# A minibinder against a Bacteroidota GNAT acetyltransferase

The target is an acetyltransferase (GNAT) family protein from Bacteroidota.

Target sequence: MKYLIRKCEERDLENLISLCAKHAAYEQAAHSQTGKAEALKHLLFKENPPLFCWIIDIDRQAAGYFSYTFDYSTWDAQNFLYLDCLYIEANFRGLGIGEEVFKKLRRIAEQENCINIQWQTPSSNEAAIRFYHRMGAQSFQKQRFCLRIAAKDERP

Starting binder sequence: ENVIAEQFDDAEFRRAGLEPPPLADDEVGLAQEDDRGRMRFVVARRDASAEEVIALVEAERARS

A model of the two together, with the target as the first chain:
Amino acid sequence: MKYLIRKCEERDLENLISLCAKHAAYEQAAHSQTGKAEALKHLLFKENPPLFCWIIDIDRQAAGYFSYTFDYSTWDAQNFLYLDCLYIEANFRGLGIGEEVFKKLRRIAEQENCINIQWQTPSSNEAAIRFYHRMGAQSFQKQRFCLRIAAKDERP
Amino acid sequence: ENVIAEQFDDAEFRRAGLEPPPLADDEVGLAQEDDRGRMRFVVARRDASAEEVIALVEAERARS
């Protein structure tokens, strides 16, 4: 199998939006594409971007993507890499691509002096959890809270 | 045979014990790892397809 792991570029935005929709559908999550291309353009391609995205390119197709941010731990007094998304289309799963993505993520984390890599997956995703454990990751049970913030522009 | 290539930046080349290649603005450095863990490096256009990159790697292999 011939594939390339490369940085996402502006020419990839349409394909990235499509992959995000497929990813949300795979996880049975709500997803809106409205305004996302412009918002992602500003997040990914500005100077010192807060969000980083890479494309998995197979046979001239964007077969997957991953994205991450850097965050800080007060307790560790150090940064860590937060893996936001990792999605590989079904036809390309089971081929070791996930392992290669994590090799790349380790190199990035080492380069940035991160203490570790952290991410989340639904507890129902048993296959992914088994894969992550095989790679040596530890899992922890915690409550994840989300508090909605209302938009300031909702006033007449 | 799986043919895997990935983009490297200057720091990644140095961690691999290599001098980063000089790159034009439209070029990227790429690394390909074989089944034995050996790394091969090429310079490609930023918009090169995976197929174009693999052709560059194979041409480089033939020269050595």

All structures and binding outcomes here come from computed models of the complex, not from measurement.

## The binder's second strand, first helix and loops

Trial 1 applies p.Leu30Tyr/p.Glu33Tyr to the starting binder and outperforms it in silico by a wide margin. Both positions lie on the binder's second strand. Leu30 only grazes target Leu4, whereas Tyr30 rests against target Leu4 and Arg6. Likewise, Tyr33 packs against target Arg107, which Glu33 hardly reaches. Aromatic rings offer broad surfaces to leucine and arginine, a plausible source of the gain, though neither change is tested alone. This design becomes the parent, the base for further changes.

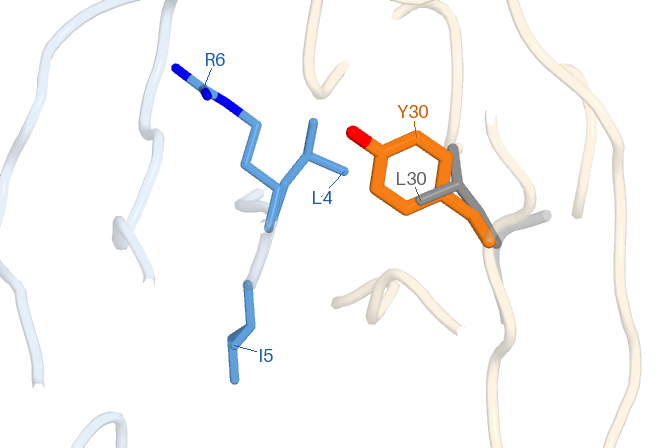
Binder p.Leu30Tyr beside target Leu4, Ile5 and Arg6, with the old side chain gray, the new one orange and target residues blue. Dashes in these pictures mark polar contacts in a single prediction; the description keeps to bonds found in a majority of the models.

Trial 2, p.Glu12Leu/p.Tyr33Met, underperforms the parent severely. In the parent, Glu12 on the first helix forms a salt bridge with target Lys104, and Tyr33 lies against target Arg107. The variant gives up both the charge and the ring, but it cannot be placed reliably on the target, so no new contacts show which matters. The parent stays.

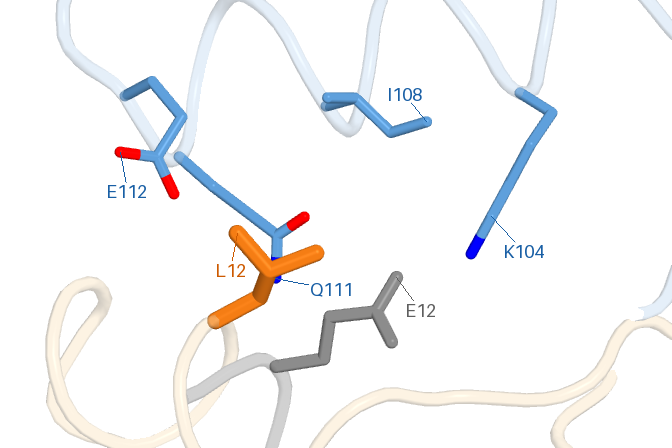
Binder p.Glu12Leu, laid onto the parent's pose, with target Lys104, Ile108, Gln111 and Glu112.

In trial 3, p.Asp9Tyr/p.Ala11Lys underperforms and is set aside. Binder Asp9, in a loop, and Ala11, on the first helix, only brush target Gln111. Tyr9 packs against target Ile108, Gln111 and Glu112 and hydrogen-bonds to Glu112, while Lys11 meets the same glutamine and forms a salt bridge with the same glutamate. These contacts look favorable and do not explain the decline.

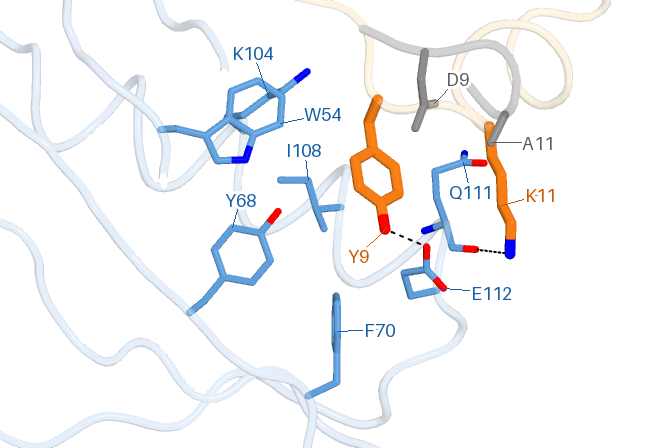
Binder p.Asp9Tyr/p.Ala11Lys, with the parent laid onto the new pose, near target Trp54, Lys104, Ile108, Gln111 and Glu112.

Trial 4 makes the single change p.Ala48Gly, which underperforms heavily in silico. Binder Ala48 sits in a loop at the fringe of target Leu4 and Arg60, and with glycine there the model finds no dependable pose. So little direct contact is at stake that added backbone flexibility seems the likelier cause. Ala48 is retained.

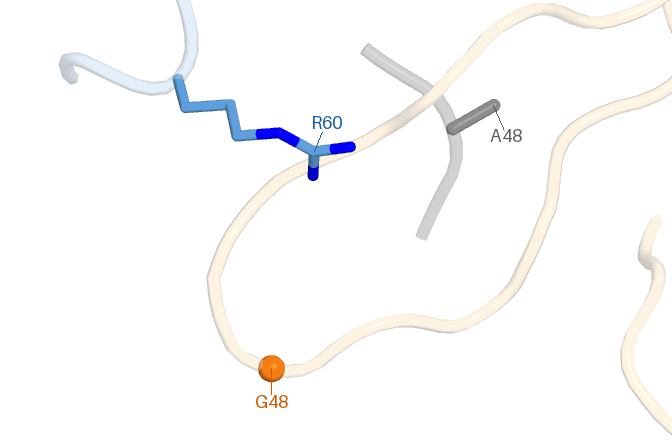
Binder p.Ala48Gly, laid onto the parent's pose, near target Arg60.

With p.Glu12Ala/p.Tyr30Phe, trial 5 roughly matches the parent and is not adopted. Binder Phe30 covers target Leu4 and Arg6 as tyrosine does, suggesting that the ring matters more than the hydroxyl. Binder Ala12 loses the salt bridge to target Lys104 and touches target Gln111. That bridge appears dispensable, although new ones, from binder Asp9 to target Lys7 and binder Arg15 to target Glu112, may compensate.

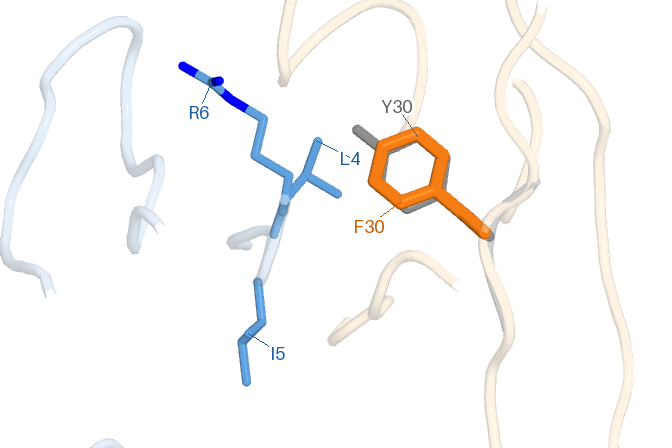
Binder p.Tyr30Phe with target Leu4, Ile5 and Arg6.

## The paired strands and the surfaces beside them

Trial 6 introduces p.Gln7Val/p.Ala50Pro and underperforms. Gln7, on the binder's first strand, makes backbone hydrogen bonds to target Ile5 and Lys104, bonds to the backbone of target Lys7, and packs against target Arg6, Lys7 and Trp54. Val7 keeps only a glancing contact with that Lys104. On the binder's second helix, Pro50 meets target Asp57, whereas Ala50 lies against target Tyr3 and Leu4. The whole pose shifts, and either change could be responsible. Neither is kept.

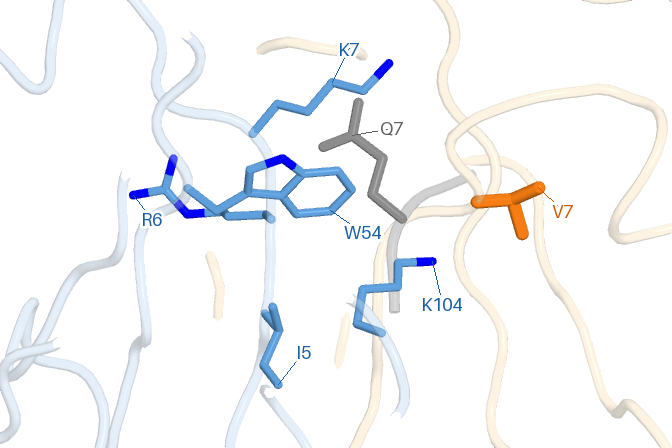
Binder p.Gln7Val with target Ile5, Arg6, Lys7, Trp54 and Lys104.

Trial 7, p.Phe8Met/p.Arg15His, outperforms in silico and becomes the parent. Binder loop residue 8 skims target Lys104 before and after, and His15 on the first helix leans on target Gln111 as Arg15 does. Binder Asp9 gains a salt bridge with target Lys7, but this also appears in trial 5 without a net benefit. The contacts leave the gain largely unexplained.

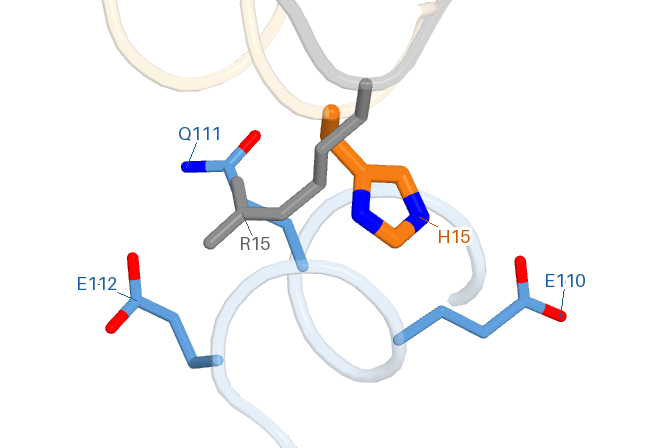
Binder p.Arg15His beside target Glu110, Gln111 and Glu112.

In trial 8, p.Ala50Glu underperforms the new parent by a large margin and is dropped. Binder Ala50 fits against target Tyr3 and Leu4. Glu50 keeps the leucine contact but extends to target Asp57 and Ile58 and hydrogen-bonds to the backbone of target Asp59 and Arg60. Meanwhile, binder Tyr30 loses target Leu4, and binder Asp47 and Ser49 lose target Arg60. The longer side chain appears to make its contacts at the expense of others.

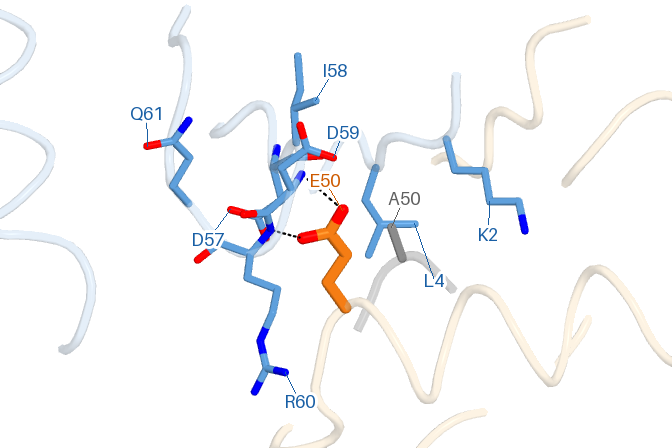
Binder p.Ala50Glu among target Lys2, Leu4 and Asp57 through Gln61.

Trial 9 tests p.Ala50Gln, which also underperforms greatly. Binder Gln50 hydrogen-bonds to the backbone of target Lys2, Asp57 and Arg60 and packs against target Leu4 and Asp57, yet the same contacts of binder Tyr30, Asp47 and Ser49 disappear. Because glutamine is neutral and similar in size to glutamate, bulk is a likelier shared problem than charge. Ala50 stays.

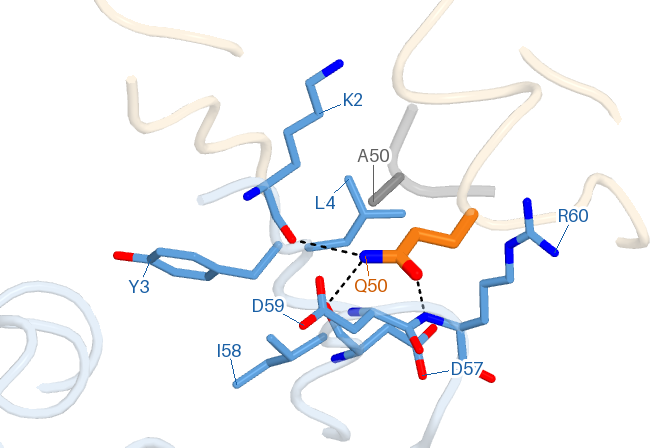
Binder p.Ala50Gln among target Lys2, Tyr3, Leu4 and Asp57 through Arg60.

The change in trial 10, p.Met8Arg, underperforms sharply in silico. Binder Met8 has only marginal contact with target Lys104, while Arg8 brings a positive charge close to both Lys104 and Arg107 on the target helix. Repulsion is the probable cause, consistent with uncharged phenylalanine and methionine both being tolerated here. The parent keeps Met8.

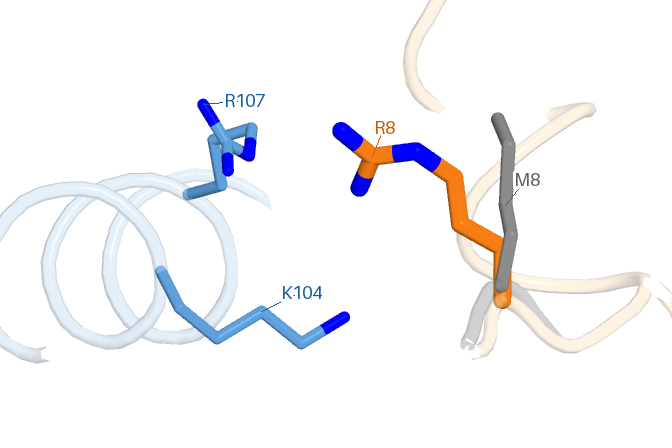
Binder p.Met8Arg near target Lys104 and Arg107.

Trial 11 combines p.Asp47His/p.Glu52Leu and underperforms, leaving the parent in place. The parent holds target Arg60 through the backbone of its loop residue Asp47 and a salt bridge from Glu52 on its second helix. His47 instead packs against and hydrogen-bonds to target Arg11, while Leu52 finds no lasting contact. Binder Arg46 also loses its backbone bond to that Arg11. Reduced contact with target Arg60 may explain the decline, but the two changes cannot be separated.

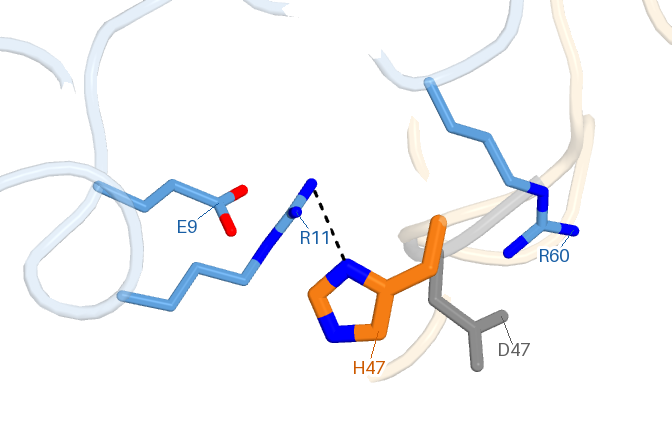
Binder p.Asp47His with target Glu9, Arg11 and Arg60.

## The binder's first strand and second helix

In trial 12, p.Ile4Ala outperforms the parent in silico and is carried forward. Ile4, on the binder's first strand, touches target Tyr3, Ile5 and Glu100. Ala4 retains only the tyrosine, while binder Asn2 gains packing against target Leu95. The lost contacts do not explain an improvement. One possibility is that isoleucine, which branches close to the backbone, fits awkwardly here.

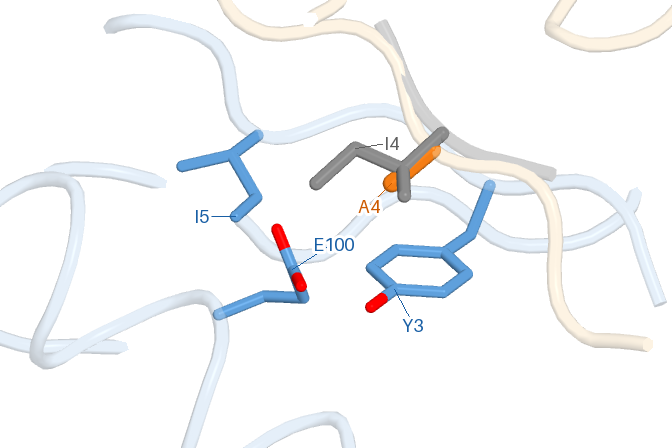
Binder p.Ile4Ala with target Tyr3, Ile5 and Glu100.

Trial 13, p.Ala5Lys/p.Val53Phe, underperforms drastically and is discarded. In the parent, Ala5 pairs its backbone with target Tyr3 and Ile5, and Val53 on the second helix rests on target Leu4. The variant yields no trustworthy placement. Both changes add bulk at the target's strand, so crowding is plausible, though it cannot be assigned to either.

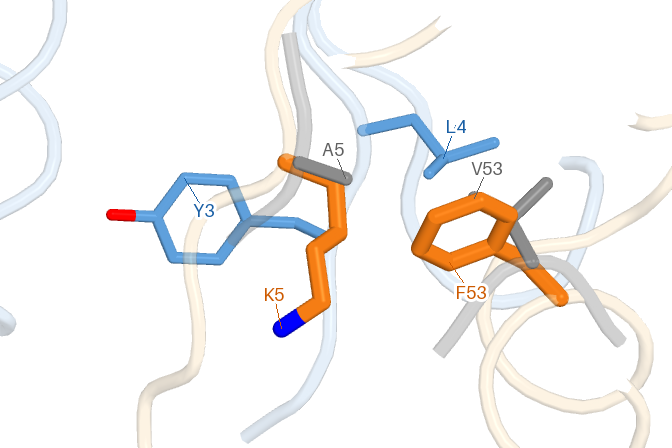
Binder p.Ala5Lys/p.Val53Phe, laid onto the parent's pose, with target Tyr3 and Leu4.

With p.Glu6Pro/p.Ser49Gly, trial 14 underperforms by a wide margin. Binder Glu6 forms salt bridges with target Lys104 and Arg107, whereas Pro6 merely grazes target Ile5 and Lys104. In the binder's loop, Gly49 loses the packing of Ser49 against target Arg60, and the bridge from binder Glu52 to that arginine also goes. Proline generally suits strands poorly and glycine loosens loops, so backbone effects may add to the lost charge pairing. Neither change is kept.

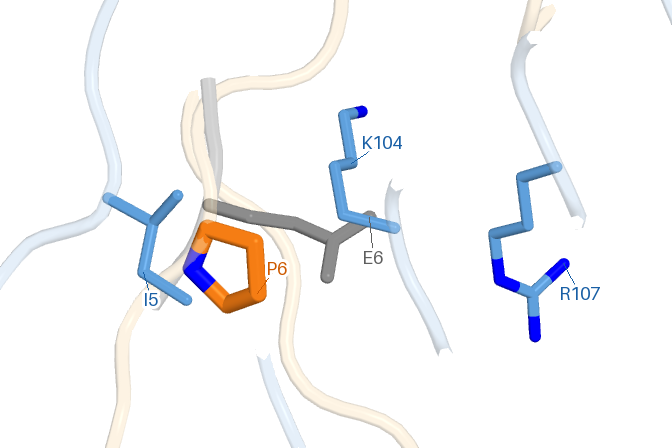
Binder p.Glu6Pro with target Ile5, Lys104 and Arg107.

Trial 15 introduces p.Ala4Phe/p.Gly29Ala, outperforms in silico and supplies the new parent. Where binder Ala4 reaches only target Tyr3, Phe4 also covers target Ile5 and Glu100. These are the partners that isoleucine has at this position, so any advantage may lie in the flat ring's shape. Binder residue 29, on the second strand, has no persistent target contact in either form, but alanine could steady the fold. Either change may contribute.

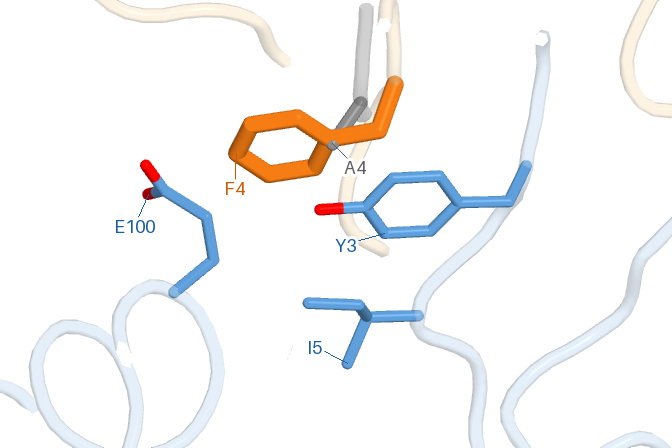
Binder p.Ala4Phe with target Tyr3, Ile5 and Glu100.

In trial 16, p.Glu1Asp/p.Asp47Asn performs on a par with the parent, which is retained. Binder residue 1 still pairs with the backbone of target Met1, and binder residue 47 still hydrogen-bonds to target Arg60. Both loop positions make these bonds through their main chain, which probably explains why similar side chains are tolerated.

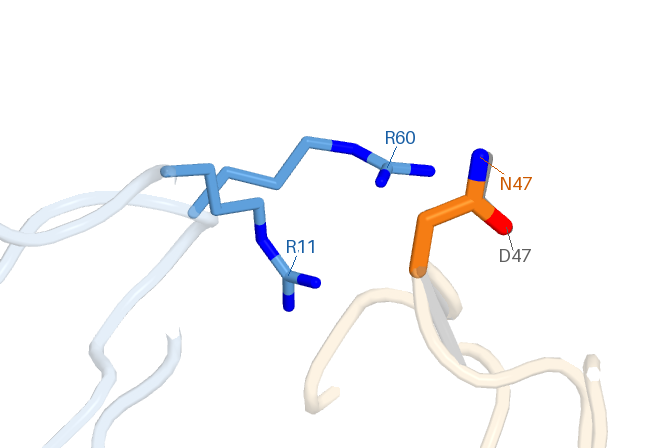
Binder p.Asp47Asn near target Arg11 and Arg60.

Trial 17 tests p.Gln7Gly/p.Glu52Gln, and the pair underperforms. Binder Gly7 preserves the backbone bonds to target Ile5 and Lys104, but loses glutamine's packing against target Arg6, Lys7 and Trp54 and its bond to the Lys7 backbone. Neutral Gln52 on the binder gives up the salt bridge and scarcely meets target Arg60. Either loss could account for the result, and the parent stands.

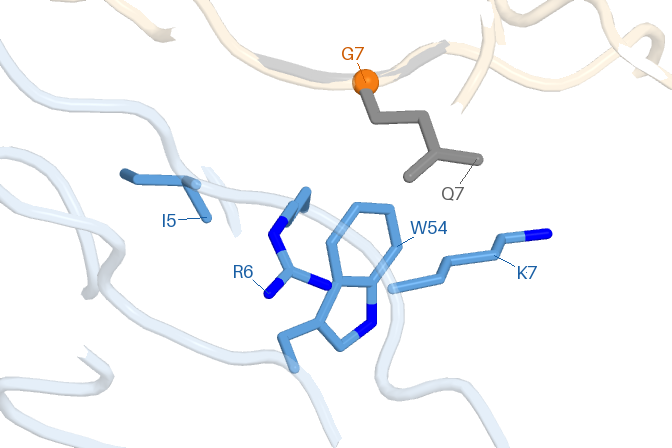
Binder p.Gln7Gly with target Ile5, Arg6, Lys7 and Trp54.

Trial 18, p.Val53Lys, underperforms strongly in silico and is not adopted. Like valine, binder Lys53 packs against target Leu4, but its charge sits near target Arg6 and Arg11. Binder Asp47 and Ser49 also let go of target Arg60, although binder Glu51 gains a salt bridge to it. Repulsion and the longer side chain probably both disturb this patch.

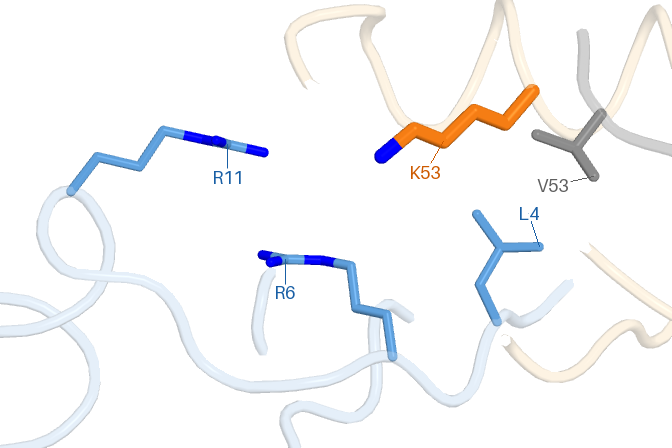
Binder p.Val53Lys with target Leu4, Arg6 and Arg11.

## The whole interface

The best design is that of trial 15, which carries p.Ile4Phe/p.Phe8Met/p.Arg15His/p.Gly29Ala/p.Leu30Tyr/p.Glu33Tyr relative to the start. It far outperforms the starting binder in silico, and its interface is predicted with confidence.

Final binder sequence: ENVFAEQMDDAEFRHAGLEPPPLADDEVAYAQYDDRGRMRFVVARRDASAEEVIALVEAERARS

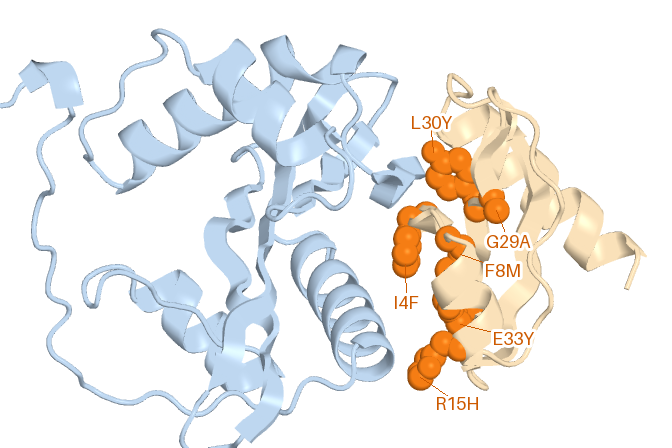
The final complex, with the target pale blue, the binder pale orange and the side chains that differ from the start as orange spheres.

The predictions favor a binder that pairs its backbone, at positions 1, 3, 5 and 7, with target Met1, Tyr3 and Ile5. Along that strand, the preferred design has Glu6 facing target Lys104 and Arg107, and Gln7 reaching target Arg6, Lys7 and Trp54. At binder position 4, alanine is favored over isoleucine, and phenylalanine does better again when accompanied by Ala29.

Beside the strand, the models favor aromatic rings at binder positions 30 and 33, introduced together, the first over target Leu4 and Arg6 and the second against target Arg107. They also favor a small Ala50 and a compact, nonpolar Val53 next to target Leu4. Binder Arg46 pairs with target Glu9, while the binder's Asp47 backbone, Ser49 and acidic Glu52 hold target Arg60.

The clearest things to avoid for predicted binding are positive charge at binder positions 8 and 53, long side chains at 50 and glycine at 48. Proline at 6, added bulk at 5 and the removal of Gln7 or Glu52 are also suspect, though tested only alongside other changes. Extra contacts alone do not ensure better predicted binding, particularly when they displace existing ones around target Leu4 and Arg60.